# Designing a nanobody against redox-active disulfide protein 2

The target is redox-active disulfide protein 2 from Planctomycetia.

Target sequence: MAKIQVLGTGCSKCGYLLKNAEAVVEERQAGDTVEKVDDIMEVLEFNPSALPALAIDGKVVSVGTVPSPTEIHQLIDQSNQRENL

Starting nanobody, numbered sequentially like the target: QVQLQESGGGLVQPGGSLRLSCIASGRTDSLLLMGWFRQVPGKERTFVSGILMDDDRTYYVNSVKGRFTISRDRAKNTVYLQMNSLKPEDTAVYYCAAIDRRNLDMYWGQGTQVTVSS

All structures and binding outcomes here are computed predictions, and none comes from an experiment.

## Y59F/I99M/R102Y

What happens to binding when the binder carries Y59F/I99M/R102Y?

Prediction: Binding probably deteriorates sharply. In the starting binder, Y59 in CDR2 lies against target M41 and hydrogen-bonds to E45. In CDR3, I99 meets target I40 and L44, while R102 grazes target G10 and C11. Phenylalanine lacks tyrosine's hydrogen-bonding hydroxyl, but the mutant cannot be placed reliably, and no single mutation can be blamed.

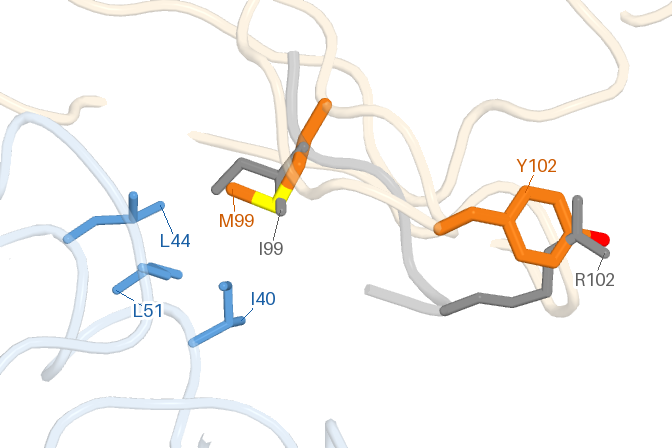
I99M and R102Y are shown with old side chains in gray, new ones in orange, and target I40, L44 and L51 in blue. Dashes in these pictures mark polar contacts in a single prediction; the text follows the consensus of the predictions, so the two can differ.

## I99S/L104D

How does I99S/L104D alter the interaction with the target?

Prediction: The interaction is expected to be greatly diminished. Binder I99 normally covers target I40 and L44, and L104, also in CDR3, rests against target G8, C11 and L51. No dependable bound structure emerges. A small polar serine and a charged aspartate plausibly suit this largely nonpolar surface poorly.

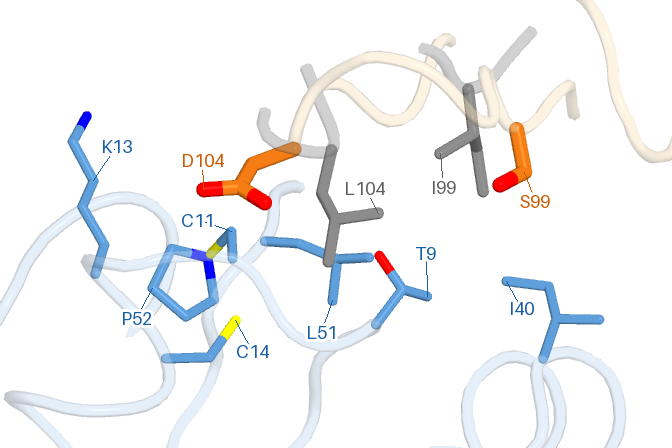
I99S and L104D appear with target residues including C11, C14, I40 and L51.

## L33F/L52Y/R57E

Suppose L33F/L52Y/R57E were introduced. What would happen to binding?

Prediction: It would probably weaken severely. Binder L33 in CDR1 sits against the target helix at I40, M41 and L44. In CDR2, L52 meets target M41 and R57 brushes target D39 and M41. The aromatic rings may crowd the helix, and glutamate may repel D39, but the mutant's position is too uncertain to tell.

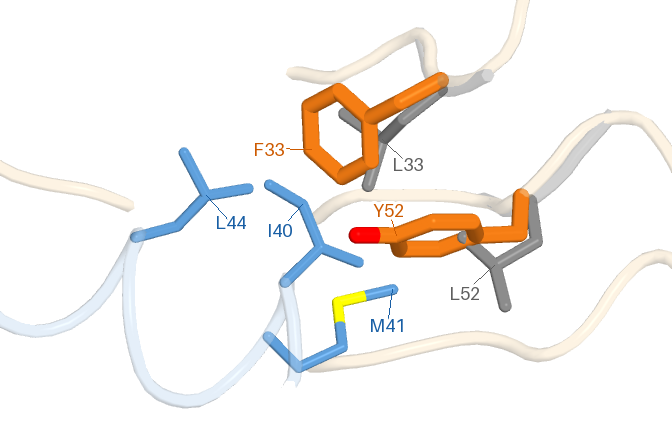
L33F and L52Y are overlaid on the earlier design's pose beside target I40, M41 and L44.

## L33Y/L104A

Does L33Y/L104A improve complementarity at the interface?

Prediction: No, binding is predicted to worsen. Tyrosine adds bulk where binder L33 meets target I40, M41 and L44, while alanine shortens the side chain reaching target G8, C11 and L51. Either could spoil the fit, and there is no trustworthy model of the new contacts.

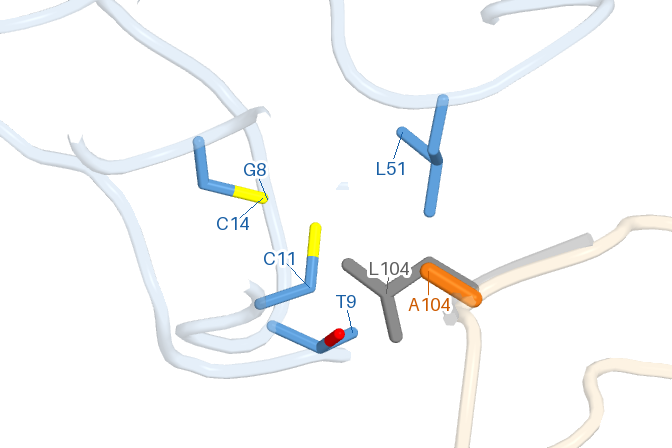
L104A is shown among target G8, T9, C11, C14 and L51.

## L104M

What happens to binding when the binder carries L104M alone?

Prediction: Binding probably stays level. Methionine keeps leucine's contacts with target C11 and L51 and trades G8 for T9. A flexible hydrophobic chain seems an adequate substitute here, but the mutation is not kept.

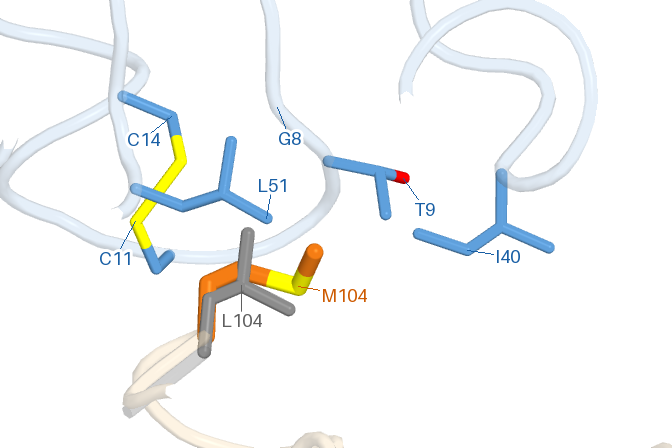
L104M appears with target G8, T9, C11, C14, I40 and L51.

## L32V/T58A/L104Y

How does L32V/T58A/L104Y affect the interaction?

Prediction: The modelled interaction is diminished. Binder L32 in CDR1 leans on target I40, T58 in CDR2 only skims target M41, and L104 meets target G8, C11 and L51. Valine could fall short of I40, or tyrosine could fit awkwardly near C11, though the mutant has no reliable placement to confirm either idea.

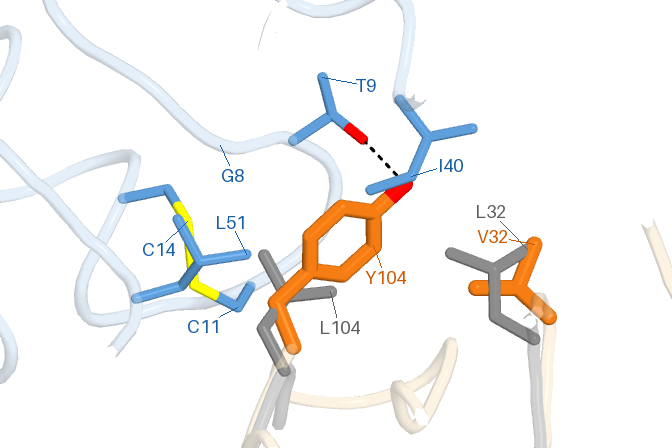
L32V and L104Y are drawn with target residues including C11, I40 and L51.

## R57T/R102I/L104A

If the binder carried R57T/R102I/L104A, what would become of its binding?

Prediction: It would probably weaken. Binder A104 still reaches target C11 and L51 but not G8, T57 has no lasting contact, and I102 only grazes target C11.

Elsewhere, binder L32 loses target I40, and binder L33 and L52 lose target M41. Binder F47, Y59 and I99 gain target M41, I40 and L51, respectively. This suggests that the interface shifts into a less favorable arrangement.

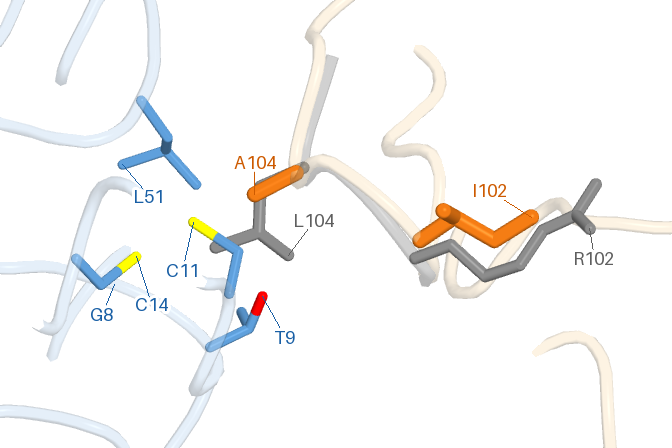
R102I and L104A are shown with target G8, T9, C11, C14 and L51.

## Y59F

Does Y59F alone improve the fit to the target?

Prediction: No, computed binding becomes far worse, with no clear bound arrangement. Binder Y59 lies against target M41 and E45 and hydrogen-bonds to E45. Since the mutation removes only the hydroxyl, that group appears important in the starting design, perhaps as a partner for the glutamate.

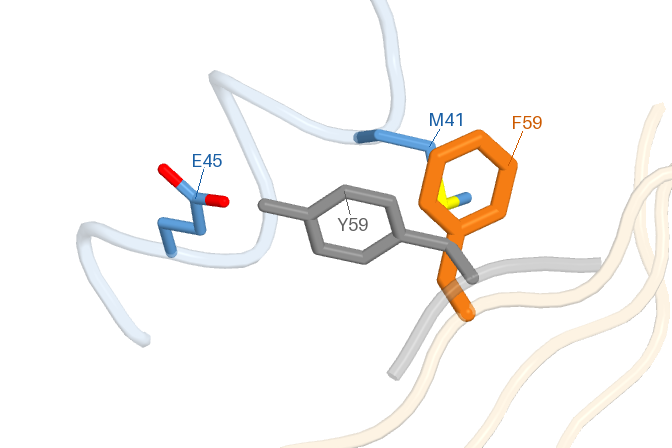
Y59F is shown beside target M41 and E45.

## L32F/L104V/M106R

What happens to binding with L32F/L104V/M106R?

Prediction: Binding probably deteriorates greatly. Binder L32 contacts target I40, L104 contacts target G8, C11 and L51, and M106 in CDR3 covers target A50 and L51. Placing arginine's charge against those last nonpolar residues could be costly. However, the other mutations also change size and shape, and the new contacts are uncertain.

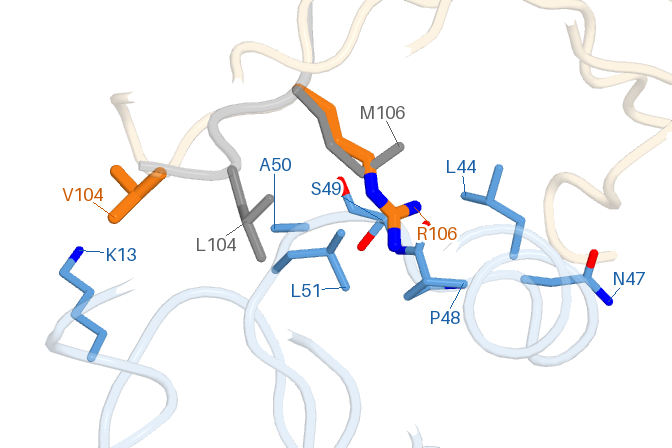
L104V and M106R are overlaid on the earlier design's pose, with target residues including P48, S49, A50 and L51.

## R57T

How does R57T by itself alter the interaction?

Prediction: The interaction is likely diminished. Binder R57 makes only glancing contact with target D39 and M41, and the mutant cannot be positioned with confidence. Such light contacts do not explain the decline.

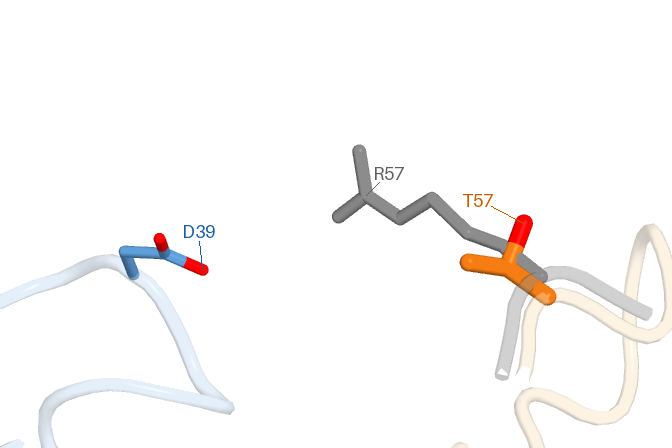
R57T is shown near target D39.

## L32I/L52E/I99T

Suppose the binder acquired L32I/L52E/I99T. How would it bind?

Prediction: It would probably bind far more weakly. All three original side chains meet the target helix: L32 at I40, L52 at M41, and I99 at I40 and L44. No convincing complex emerges, possibly because glutamate and threonine bring charge and polarity to a hydrophobic face. The starting sequence remains the best design so far.

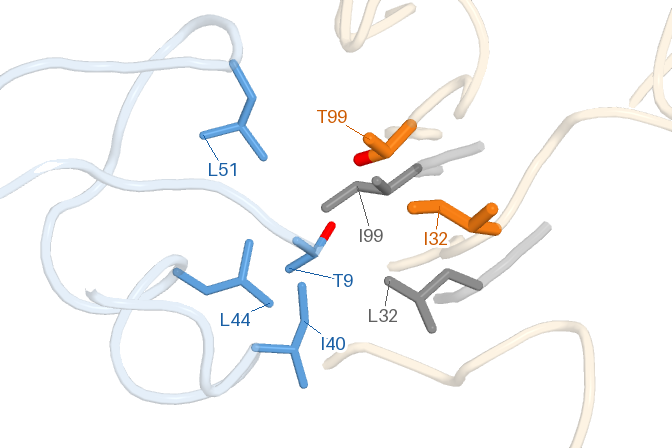
L32I and I99T appear with target T9, I40, L44 and L51.

## L33V

Does L33V improve complementarity with the target?

Prediction: Yes, predicted binding improves greatly. The smaller valine in CDR1 retains contact with target I40, M41 and L44, and binder framework residue F47 gains contact with target E45. Trimming the side chain while keeping it hydrophobic may let the helix settle more comfortably. This mutant becomes the best design so far, and V33 is carried forward.

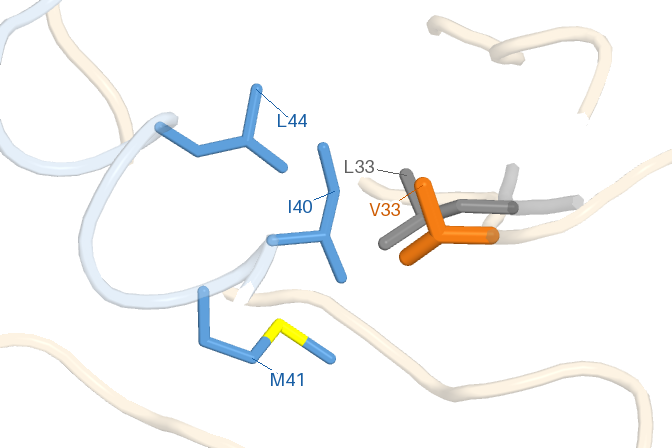
L33V is shown against target I40, M41 and L44.

## G50I

What happens to binding when G50I is added?

Prediction: Binding probably deteriorates sharply. Binder G50 in CDR2 lies just within reach of target M41. Glycine has no side chain, so a branched isoleucine may take space that the helix needs, although the mutant's placement is too doubtful to establish a clash.

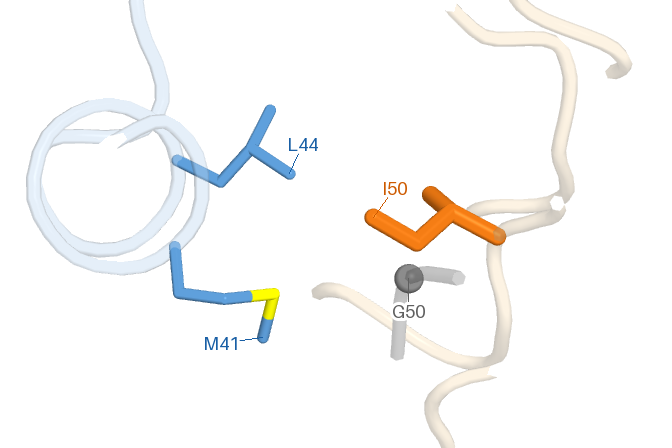
G50I is drawn beside target M41 and L44.

## L104I

How does L104I change the interaction?

Prediction: The interaction is expected to be diminished. Isoleucine keeps target C11 and L51, loses G8 and picks up P52. It matches leucine in size but branches closer to the backbone, which suggests that shape matters at this CDR3 position as well as hydrophobicity.

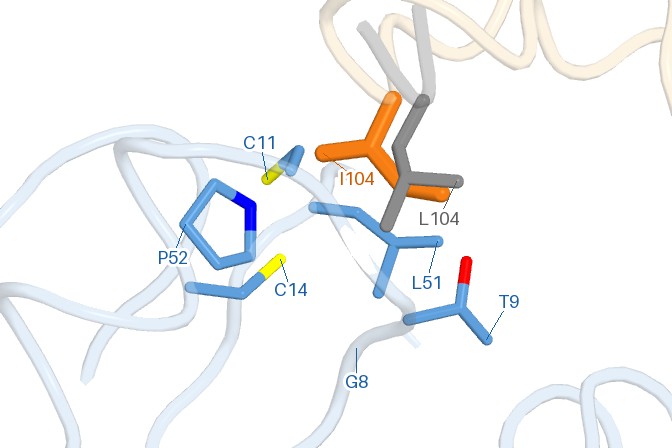
L104I appears with target G8, T9, C11, C14, L51 and P52.

## D29S/N103T/L104M

Suppose D29S/N103T/L104M were introduced. What would happen to binding?

Prediction: It would likely improve. Binder M104 keeps target C11 and L51 and exchanges G8 for C14. Binder position 29 in CDR1 still has no consistent contact, and position 103 in CDR3 still only brushes target C11. In the framework, F37 gains contact with target N47, and W108 forms a hydrogen bond to the backbone of target S49.

L104M alone is about neutral in the starting design, so it cannot simply be given the credit. All three mutations join V33 in the best design so far.

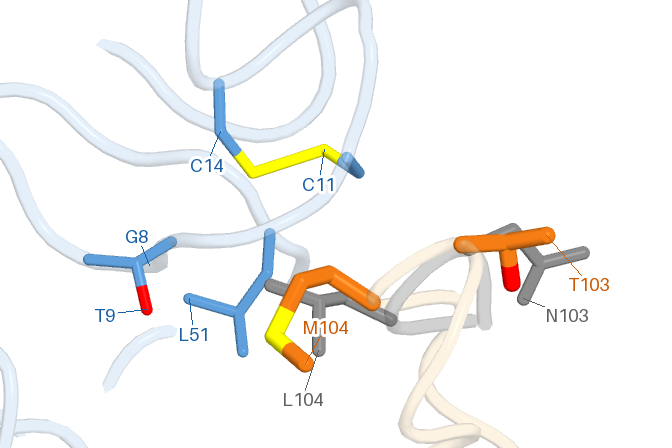
N103T and L104M are shown with target G8, T9, C11, C14 and L51.

## D100N

Does D100N improve the fit at the interface?

Prediction: No, modelled binding is essentially unchanged. Neither aspartate nor asparagine at this CDR3 position holds a contact with the target, which may be why removing the charge matters little. The binder keeps D100.

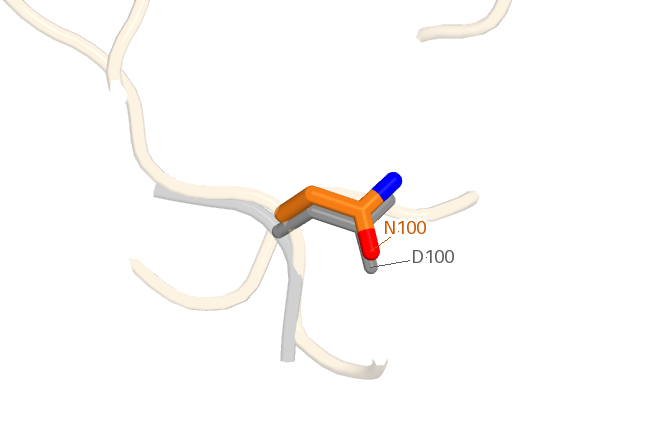
D100N is shown with no target residue close enough to draw.

## Y59V/T103N

What happens to binding when the binder carries Y59V/T103N?

Prediction: Binding probably deteriorates greatly. In the best design so far, Y59 rests on target M41 without the earlier hydrogen bond to E45, and valine also reaches M41. Binder position 103 skims target C11 either way. The contacts therefore do not explain the loss, and removing the tyrosine cannot be separated from restoring N103.

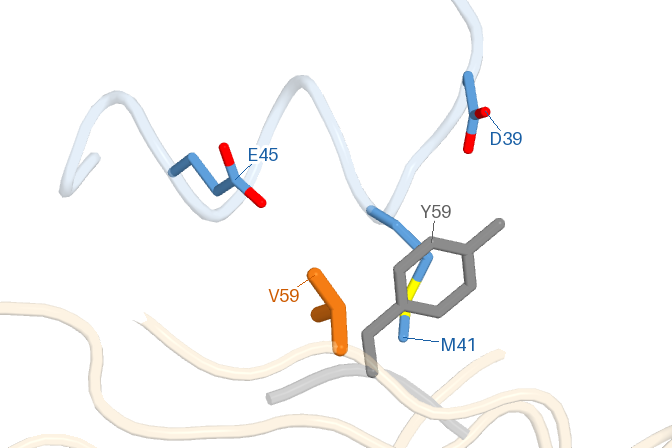
Y59V appears beside target D39, M41 and E45.

## Y59N/R102Q/M104F

How does Y59N/R102Q/M104F alter the interaction?

Prediction: The computed interaction is diminished. Binder N59 keeps target M41 and adds a hydrogen bond to E45, while Q102 grazes target G10 and C11 as arginine does. Binder F104 retains target C11 and L51 and gains G8 and T9, but loses C14. The new contacts may fail to offset losing the ring at position 59 or the flexible chain at 104.

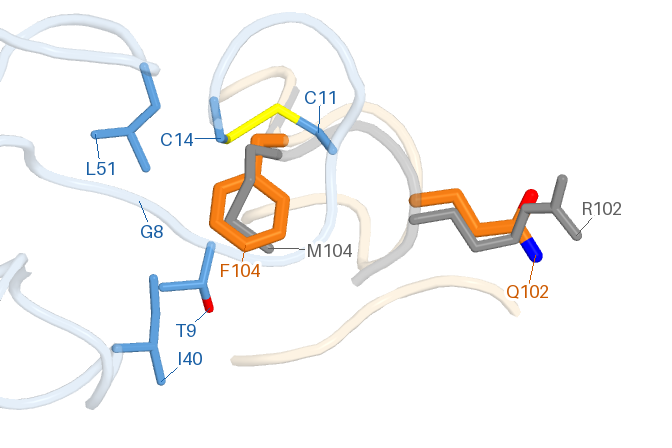
R102Q and M104F are drawn with target G8, T9, C11, C14, I40 and L51.

## R57S/I99V

If R57S/I99V were introduced, what would happen to binding?

Prediction: It would likely improve. Binder S57 still brushes target M41 but leaves D39. Binder I99, which by now reaches target I40, L44 and L51, becomes a valine touching only L51. Binder F37 also loses target N47, and M104 loses target L51.

These lost contacts do not account for a gain. Smaller side chains may ease the fit, but R57T alone is unfavorable in the starting design, so smaller is no general rule. Both mutations are kept, with their separate effects unknown.

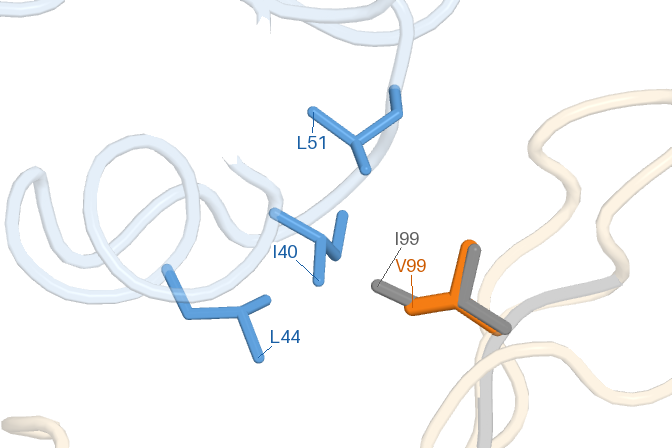
I99V is shown with target I40, L44 and L51.

## Which design comes out best?

The best design carries D29S/L33V/R57S/I99V/N103T/L104M. It is predicted to bind far better than the starting nanobody, and its interface is modelled with confidence.

Final sequence: QVQLQESGGGLVQPGGSLRLSCIASGRTSSLLVMGWFRQVPGKERTFVSGILMDDDSTYYVNSVKGRFTISRDRAKNTVYLQMNSLKPEDTAVYYCAAVDRRTMDMYWGQGTQVTVSS

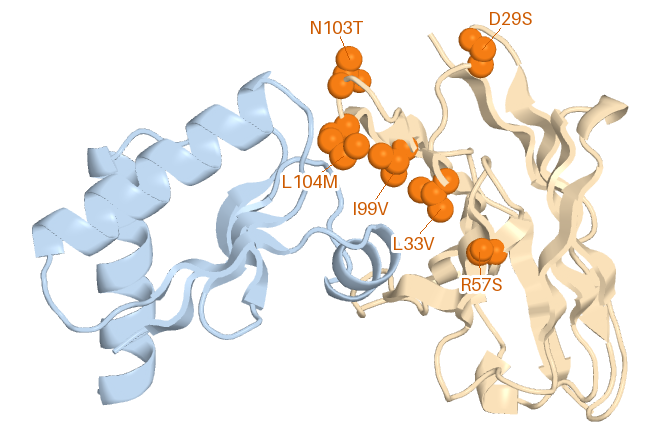
The whole final complex is shown with the target in pale blue, the binder in pale orange and the side chains that differ from the start as orange spheres.

## What does this target want from a binder?

The predictions favor a well-fitted hydrophobic surface against target I40, M41 and L44, supplied by binder L32, V33, F37, F47 and L52. Compact valine at position 33 has the clearest support, since L33V alone gives a large predicted gain. Tyrosine is favored at binder position 59, where it covers target M41 and, in the final model, hydrogen-bonds to E45. Every mutant replacing it fares worse.

Around target C11, C14 and the P48 to L51 loop, the predictions favor nonpolar, nonaromatic CDR3 side chains. Binder V99 meets target L51, M104 meets both cysteines, and M106 covers target P48, A50 and L51. Leucine also serves at position 104, whereas isoleucine does less well. The framework contributes too: T46 rests against target N47, F47 makes a backbone hydrogen bond with that residue, and W108 bonds to the backbone of target S49.

The predictions argue against replacing binder G50 with a bulky residue such as isoleucine, removing the Y59 hydroxyl, or putting threonine at 57. They also disfavor aromatic rings at binder positions 33 and 104, and polar or charged residues at 52, 99, 104 and 106, though that evidence comes only from combined mutations. Overall, they favor side chains of suitable shape and chemistry over simply adding contacts.